The target is mitochondrial glutaredoxin-2.

Target sequence: MASPKAVEVKNLISSDKVVIFSKTYCPYCKLAKEIFDKLKENYTAIELDLRDDGEEIQGILGEITGAKTVPRVFVKGNCLGGGSDVKTLYEKGELKTLVDA

Starting binder sequence: DRRERRRRRLIRRLEEMADENYEDFREAFREMMEQIRRNVDVDRMSRREIIEILADIALEDVEDDEEDYVEAWAEFFSEYIERVRSR

Every structure and effect described here is a computed prediction, not a measurement.

## Round 1: E63P and A72V

Do the binder mutations E63P and A72V weaken or strengthen binding to the target?

Prediction: They weaken it, so the starting design remains the template, the best design so far. Its loop residue E63 hydrogen-bonds to target T69 and forms a salt bridge with target R72, while A72 in helix 4 rests against target P27. Proline removes the charge and restricts the backbone, and valine adds bulk. The variant cannot be placed reliably on the target, so either could be responsible.

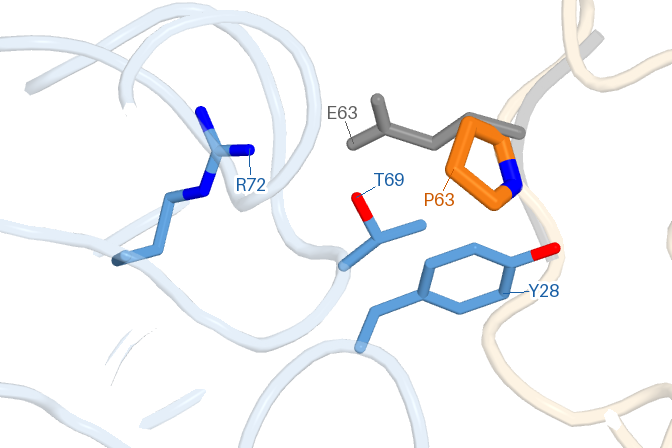
E63P beside target Y28, T69 and R72, with the old side chain gray, the new one orange and target residues blue. The close-ups each come from a single predicted structure, whose polar contacts are dashed; only those that persist from model to model count as bonds in the text.

## Round 2: I57M and D61F

Were the binder to carry I57M and D61F, how would it fare against the template?

Prediction: Likely far worse. Binder I57 in helix 3 lies against target Y25. The binder's loop residue D61 forms a salt bridge with target K23 and hydrogen-bonds to target Q58 and the backbone of V70. Phenylalanine's side chain can make none of these bonds, a plausible cause, although the variant's binding position is uncertain and I57M is not tested alone.

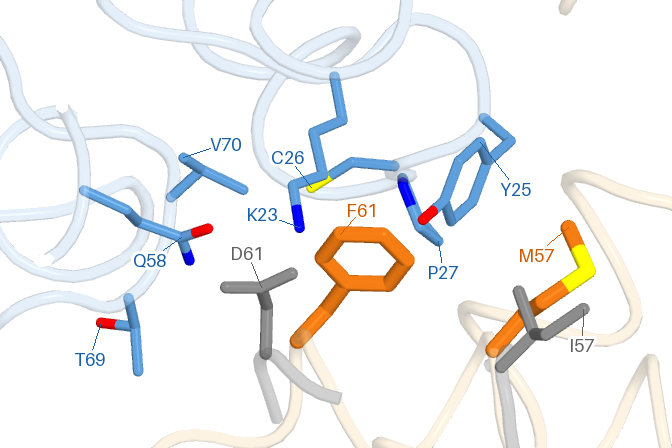
D61F and I57M with target K23, Y25, Q58, T69 and V70.

## Round 3: E60W and E66F

Does the variant with E60W and E66F gain or lose affinity?

Prediction: It loses affinity. In the template's loop, E60 pairs with the positive charge of target K23 and hydrogen-bonds to target Y25, while E66 leans on target Y28. Aromatic rings can stack against tyrosines, but no dependable arrangement emerges here. Removing acidic groups, especially next to the lysine, may cost more than the rings offer.

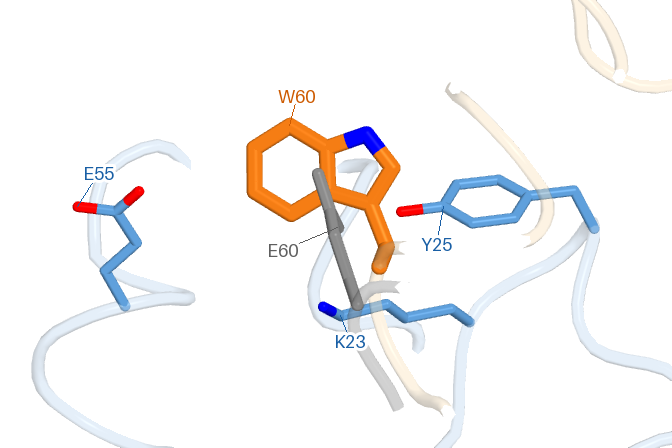
E60W with target K23, Y25 and E55.

## Round 4: I57V, E63S and Y69M

Do I57V, E63S and Y69M together weaken or strengthen binding?

Prediction: They weaken it. Binder I57 contacts target Y25, binder E63 reaches target T69 and R72, and binder Y69 in helix 4 covers target P27 and Y28. Valine is smaller, serine is short and uncharged, and methionine lacks a flat ring. Each could loosen the fit, but the modelled complex is too uncertain to show which does.

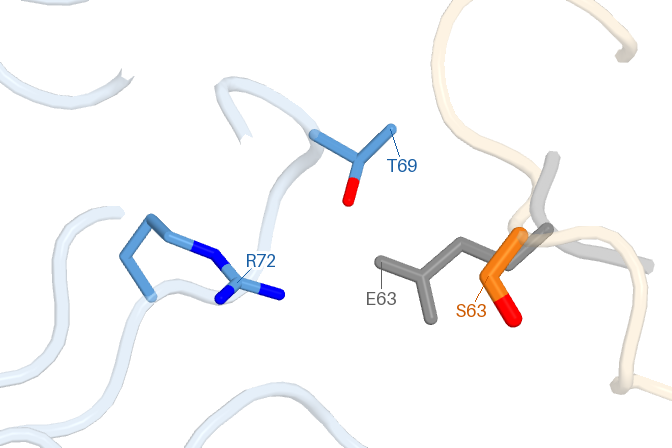
E63S with target T69 and R72.

## Round 5: E63M and W73F

With E63M and W73F, how would the binder compare with the template?

Prediction: Likely worse. Methionine cannot reproduce the salt bridge from binder E63 to target R72. In helix 4, binder W73 sits against target P27 and hydrogen-bonds to the backbone of target Y25, and phenylalanine lacks the ring NH for that bond. The new contacts cannot be assigned with confidence. Every variant replacing E63 has fallen behind, which suggests that this acid matters, though it never changes alone.

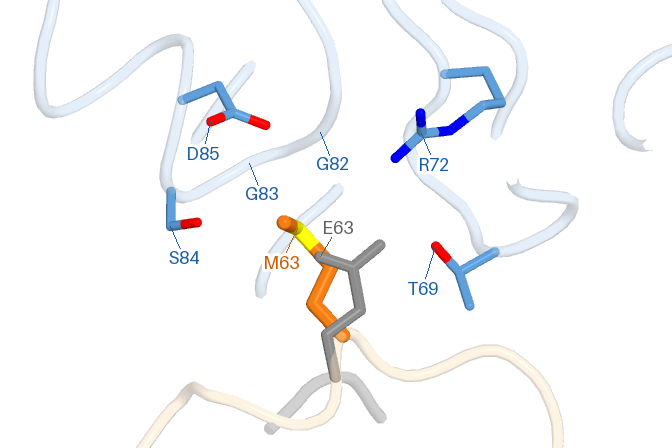
E63M with target T69, R72 and G82 through D85.

## Round 6: A72M, Y80R and S86R

Is affinity gained or lost with A72M, Y80R and S86R?

Prediction: It is gained, and all three mutations enter the template. Where binder A72 reaches only target P27, M72 also extends to target Y28 and L31. A long, flexible, nonpolar side chain seems well suited to this hydrophobic patch. Binder positions 80, in helix 4, and 86, in the tail, make no lasting target contact before or after. A72M is thus the most visible explanation, but the arginines may contribute indirectly.

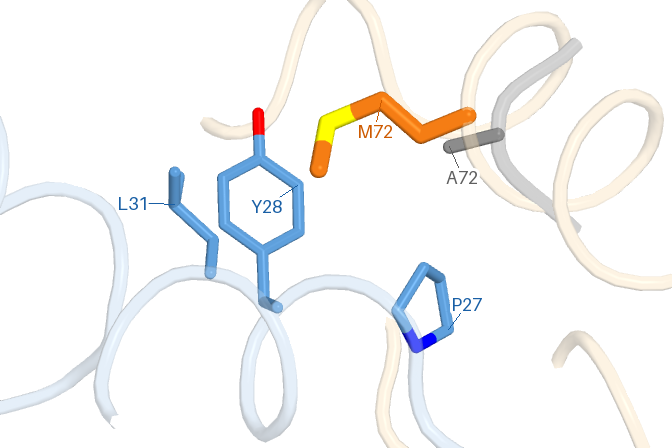
A72M with target P27, Y28 and L31.

## Round 7: E67F and W73R

Does combining E67F with W73R weaken or strengthen binding?

Prediction: It weakens binding greatly. The binder's loop residue E67 only grazes target Y28, whereas its W73 engages target P27 and the backbone of Y25. Arginine puts a charge where an aromatic ring meets the nonpolar proline, probably a poor exchange. With no trustworthy placement of the variant, harm from E67F cannot be excluded.

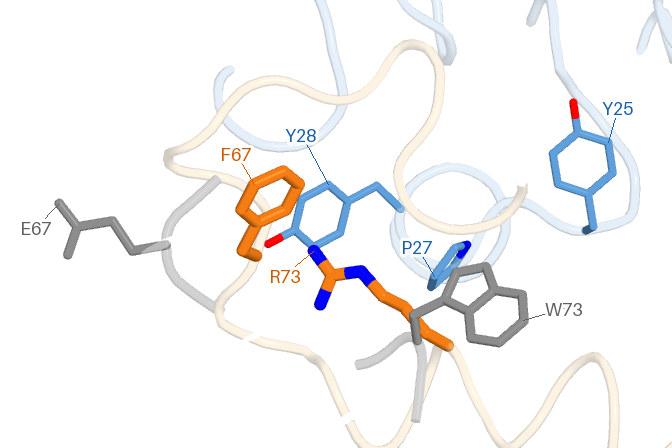
W73R and E67F with target Y25, P27 and Y28.

## Round 8: E66D and D68A

Were the binder's loop to carry E66D and D68A, how would the design fare?

Prediction: Likely worse than the template. Binder D66 keeps the contact that E66 has with target Y28 and adds a hydrogen bond to it, while A68 gives up the faint contact of D68 with target Y28 and K87. Binder F76 also gains contact with target P27. However, binder E60 loses its salt bridge to target K23, and binder D61 lets go of target T69 and the V70 backbone. These losses along the loop may outweigh the gains.

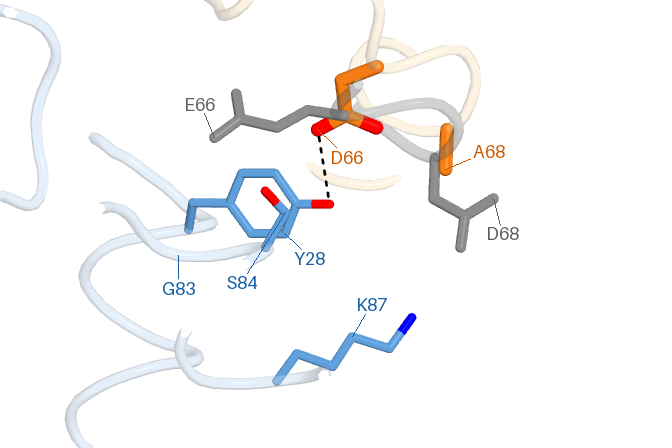
E66D and D68A with target Y28, G83, S84 and K87.

## Round 9: Q35E and W73F

Does a binder bearing Q35E and W73F gain or lose affinity?

Prediction: It gains affinity and becomes the template. Binder F73 stays against target P27 without tryptophan's hydrogen bond, so that bond appears dispensable. In helix 2, binder Q35 brushes target T24 and L50, and E35 brushes only the latter. Binder I36 picks up target D49, while binder M72 leaves target L31. These contacts do not clearly explain the gain. Since W73F also appears in round 5, suspicion for that loss shifts toward E63M.

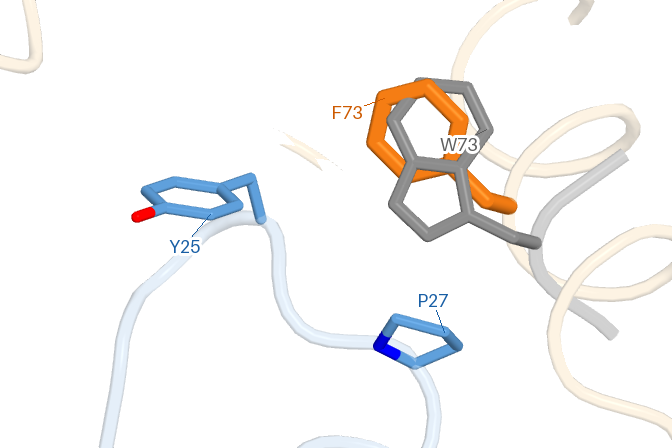
W73F with target Y25 and P27.

## Round 10: I57M and F76N

Is binding weaker or stronger with I57M and F76N?

Prediction: Stronger, and both mutations are carried forward. Binder M57 lies against target Y25 as isoleucine does. In helix 4, binder F76 also contacts that tyrosine, but N76 merely skims target P27 and K30. Binder I36 loses target D49, binder R37 loses its salt bridge to target D52, and binder D61 sits less snugly against target K23. Such losses leave the improvement unexplained. Methionine is tolerated at position 57 here, pointing to D61F as the likelier problem in round 2.

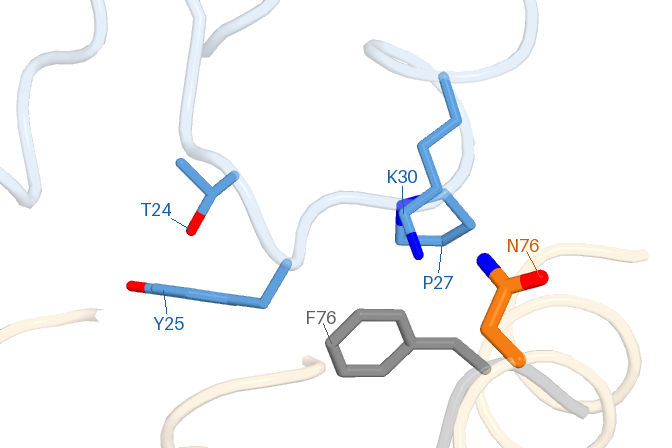
F76N with target T24, Y25, P27 and K30.

## Round 11: M32L and I36Q

How would a binder with M32L and I36Q fare relative to the template?

Prediction: Likely worse. Binder M32 and I36, both in helix 2, press against target Y25. L32 hardly reaches the ring, while Q36 keeps the contact and adds hydrogen bonds to target T24 and D49. Elsewhere, binder D61 settles back against target K23, and binder D65 loses a hydrogen bond to target S84. The new polar bonds may not repay the thinner nonpolar cover around the tyrosine.

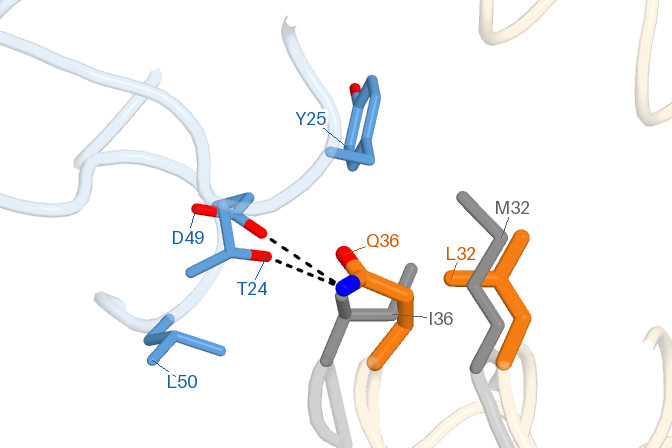
I36Q and M32L with target T24, Y25, D49 and L50.

## Round 12: I36Q, I53M and D68E

Do I36Q, I53M and D68E bring a gain or a loss of affinity?

Prediction: A loss. Binder Q36 retains target Y25 and reaches target D49. Position 53 in the binder's helix 3 has no persistent target contact either way, and binder E68 hydrogen-bonds to target Y28 as D68 does, now through its backbone. Binder R37, D61 and F73 even gain interactions with target D52, K23 and Y25, respectively. The contacts do not account for the loss, a reminder that more of them need not mean a better design.

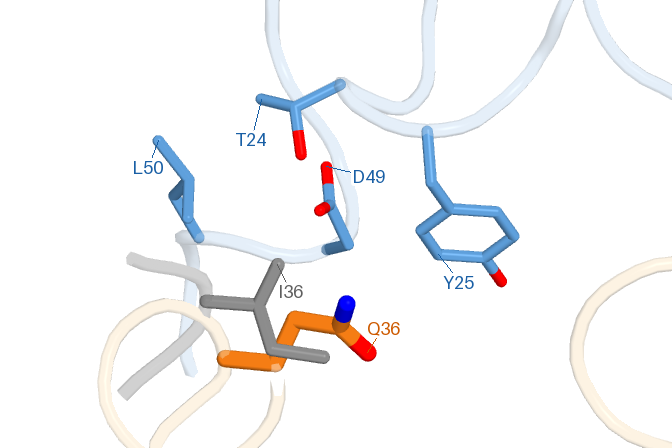
I36Q with target T24, Y25, D49 and L50.

## Round 13: M17L, M32L and I36Q

Do M17L, M32L and I36Q weaken or strengthen binding?

Prediction: They weaken it. Binder position 17, in helix 1, makes no stable target contact as either residue. Much as in round 11, binder L32 draws back from target Y25, binder Q36 hydrogen-bonds to target D49, and binder D65 loses target S84. I36Q is common to the last three variants, so a nonpolar residue may suit this position better, although no variant isolates it.

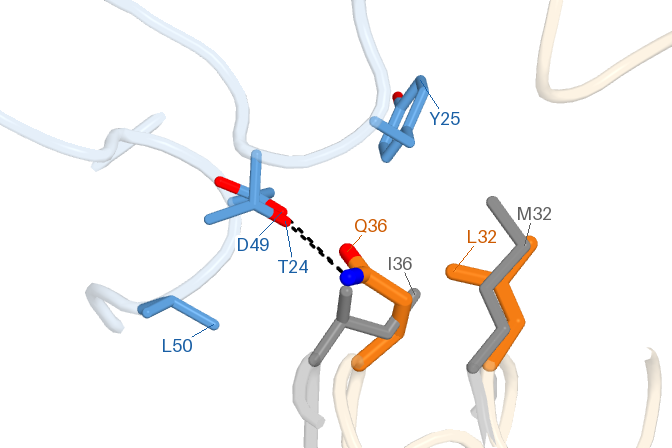
I36Q and M32L beside target T24, Y25, D49 and L50.

## Round 14: A58G and E79D

Were the binder to carry A58G and E79D, how would it compare with the template?

Prediction: Likely better, and the template takes both mutations. Neither binder position 58, in helix 3, nor 79, in helix 4, holds a regular target contact before or after. The starting design's salt bridge from E79 to target K30 is already gone. The visible difference is that binder Y69 now also touches target C26. A subtle adjustment of the helices could be responsible, but neither mutation can be credited separately.

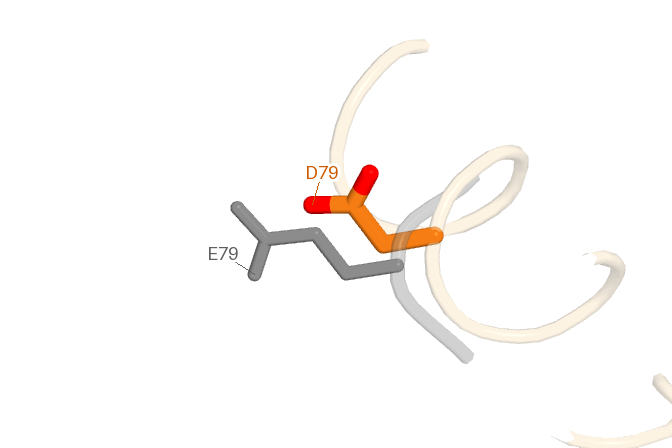
E79D, with no target residue near enough to be drawn.

## Round 15: E66M and D68E

Does the variant with E66M and D68E gain or lose affinity?

Prediction: It loses a great deal. Binder E66 lies against target Y28 and S84, whereas M66 keeps only the tyrosine. Binder E68 preserves the hydrogen bond from D68 to target Y28. Yet the binder shifts on the target, breaking the hydrogen bonds from its D61 to the target V70 backbone and from its D65 to target S84. As in round 8, changing this pair seems to unsettle the wider loop.

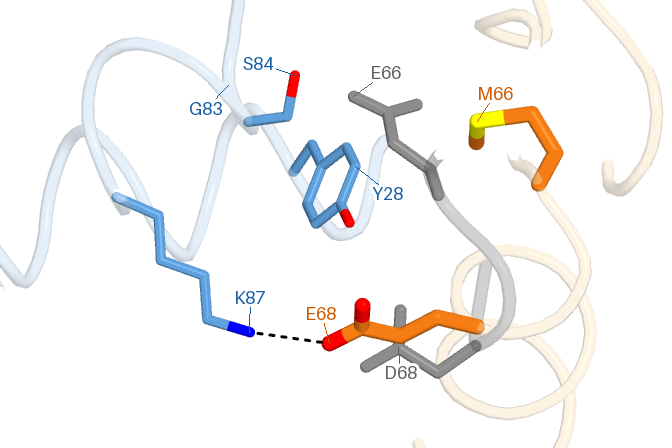
E66M and D68E with target Y28, G83, S84 and K87.

## Round 16: M32F, E60K and D68Q

Do M32F, E60K and D68Q make binding weaker or stronger?

Prediction: Much weaker. Binder F32 maintains contact with target Y25, and binder Q68 still hydrogen-bonds to target Y28. Binder K60, however, forfeits the bonds that E60 makes with target K23 and Y25, and only grazes target K23 and E55. Binder D61 and F73 also slip off target T69 and P27, respectively. Placing a positive charge beside the target's lysine is the likeliest cause, though the other mutations may share in it.

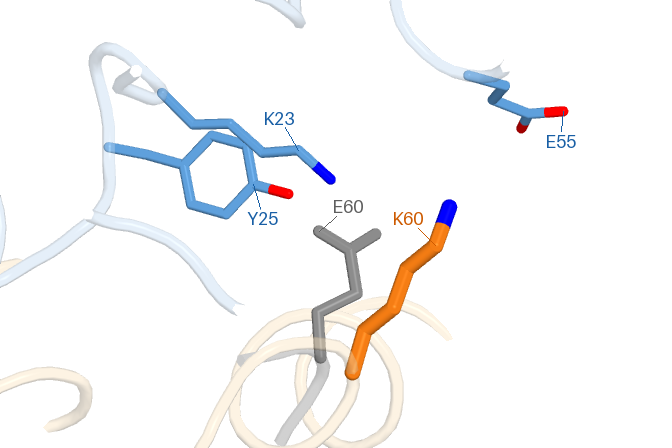
E60K with target K23, Y25 and E55.

## What the target wants

The best design overall comes from round 14 and is predicted to bind far better than the start. It carries Q35E, I57M, A58G, A72M, W73F, F76N, E79D, Y80R and S86R.

Final binder sequence: DRRERRRRRLIRRLEEMADENYEDFREAFREMMEEIRRNVDVDRMSRREIIEILADMGLEDVEDDEEDYVEMFAENFSDRIERVRRR

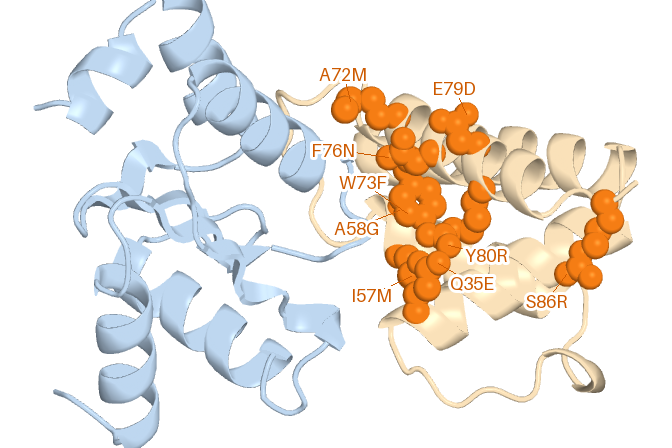
The final complex, with the target pale blue, the binder pale orange and side chains that differ from the start as orange spheres.

The predictions favor an acidic binder loop flanked by nonpolar side chains, although lessons about single positions are inferences from grouped mutations. In the loop, binder E60 and D61 pair with target K23, and D61 also hydrogen-bonds to target Q58 and the V70 backbone. Binder E63 engages target T69 and R72, while binder D65, E66 and D68 meet the surface formed by target Y28 and S84.

Around target Y25, the favored binder residues are hydrophobic: M32, I36 and methionine or isoleucine at 57. Over target P27 and Y28, the predictions favor the binder's aromatic Y69 and long, nonpolar M72, with another aromatic ring at binder position 73 against the proline.

They disfavor hydrophobic or positive replacements for the loop's acids, joint changes at binder positions 66 and 68, arginine at 73 and glutamine at 36, even when a mutation adds a hydrogen bond.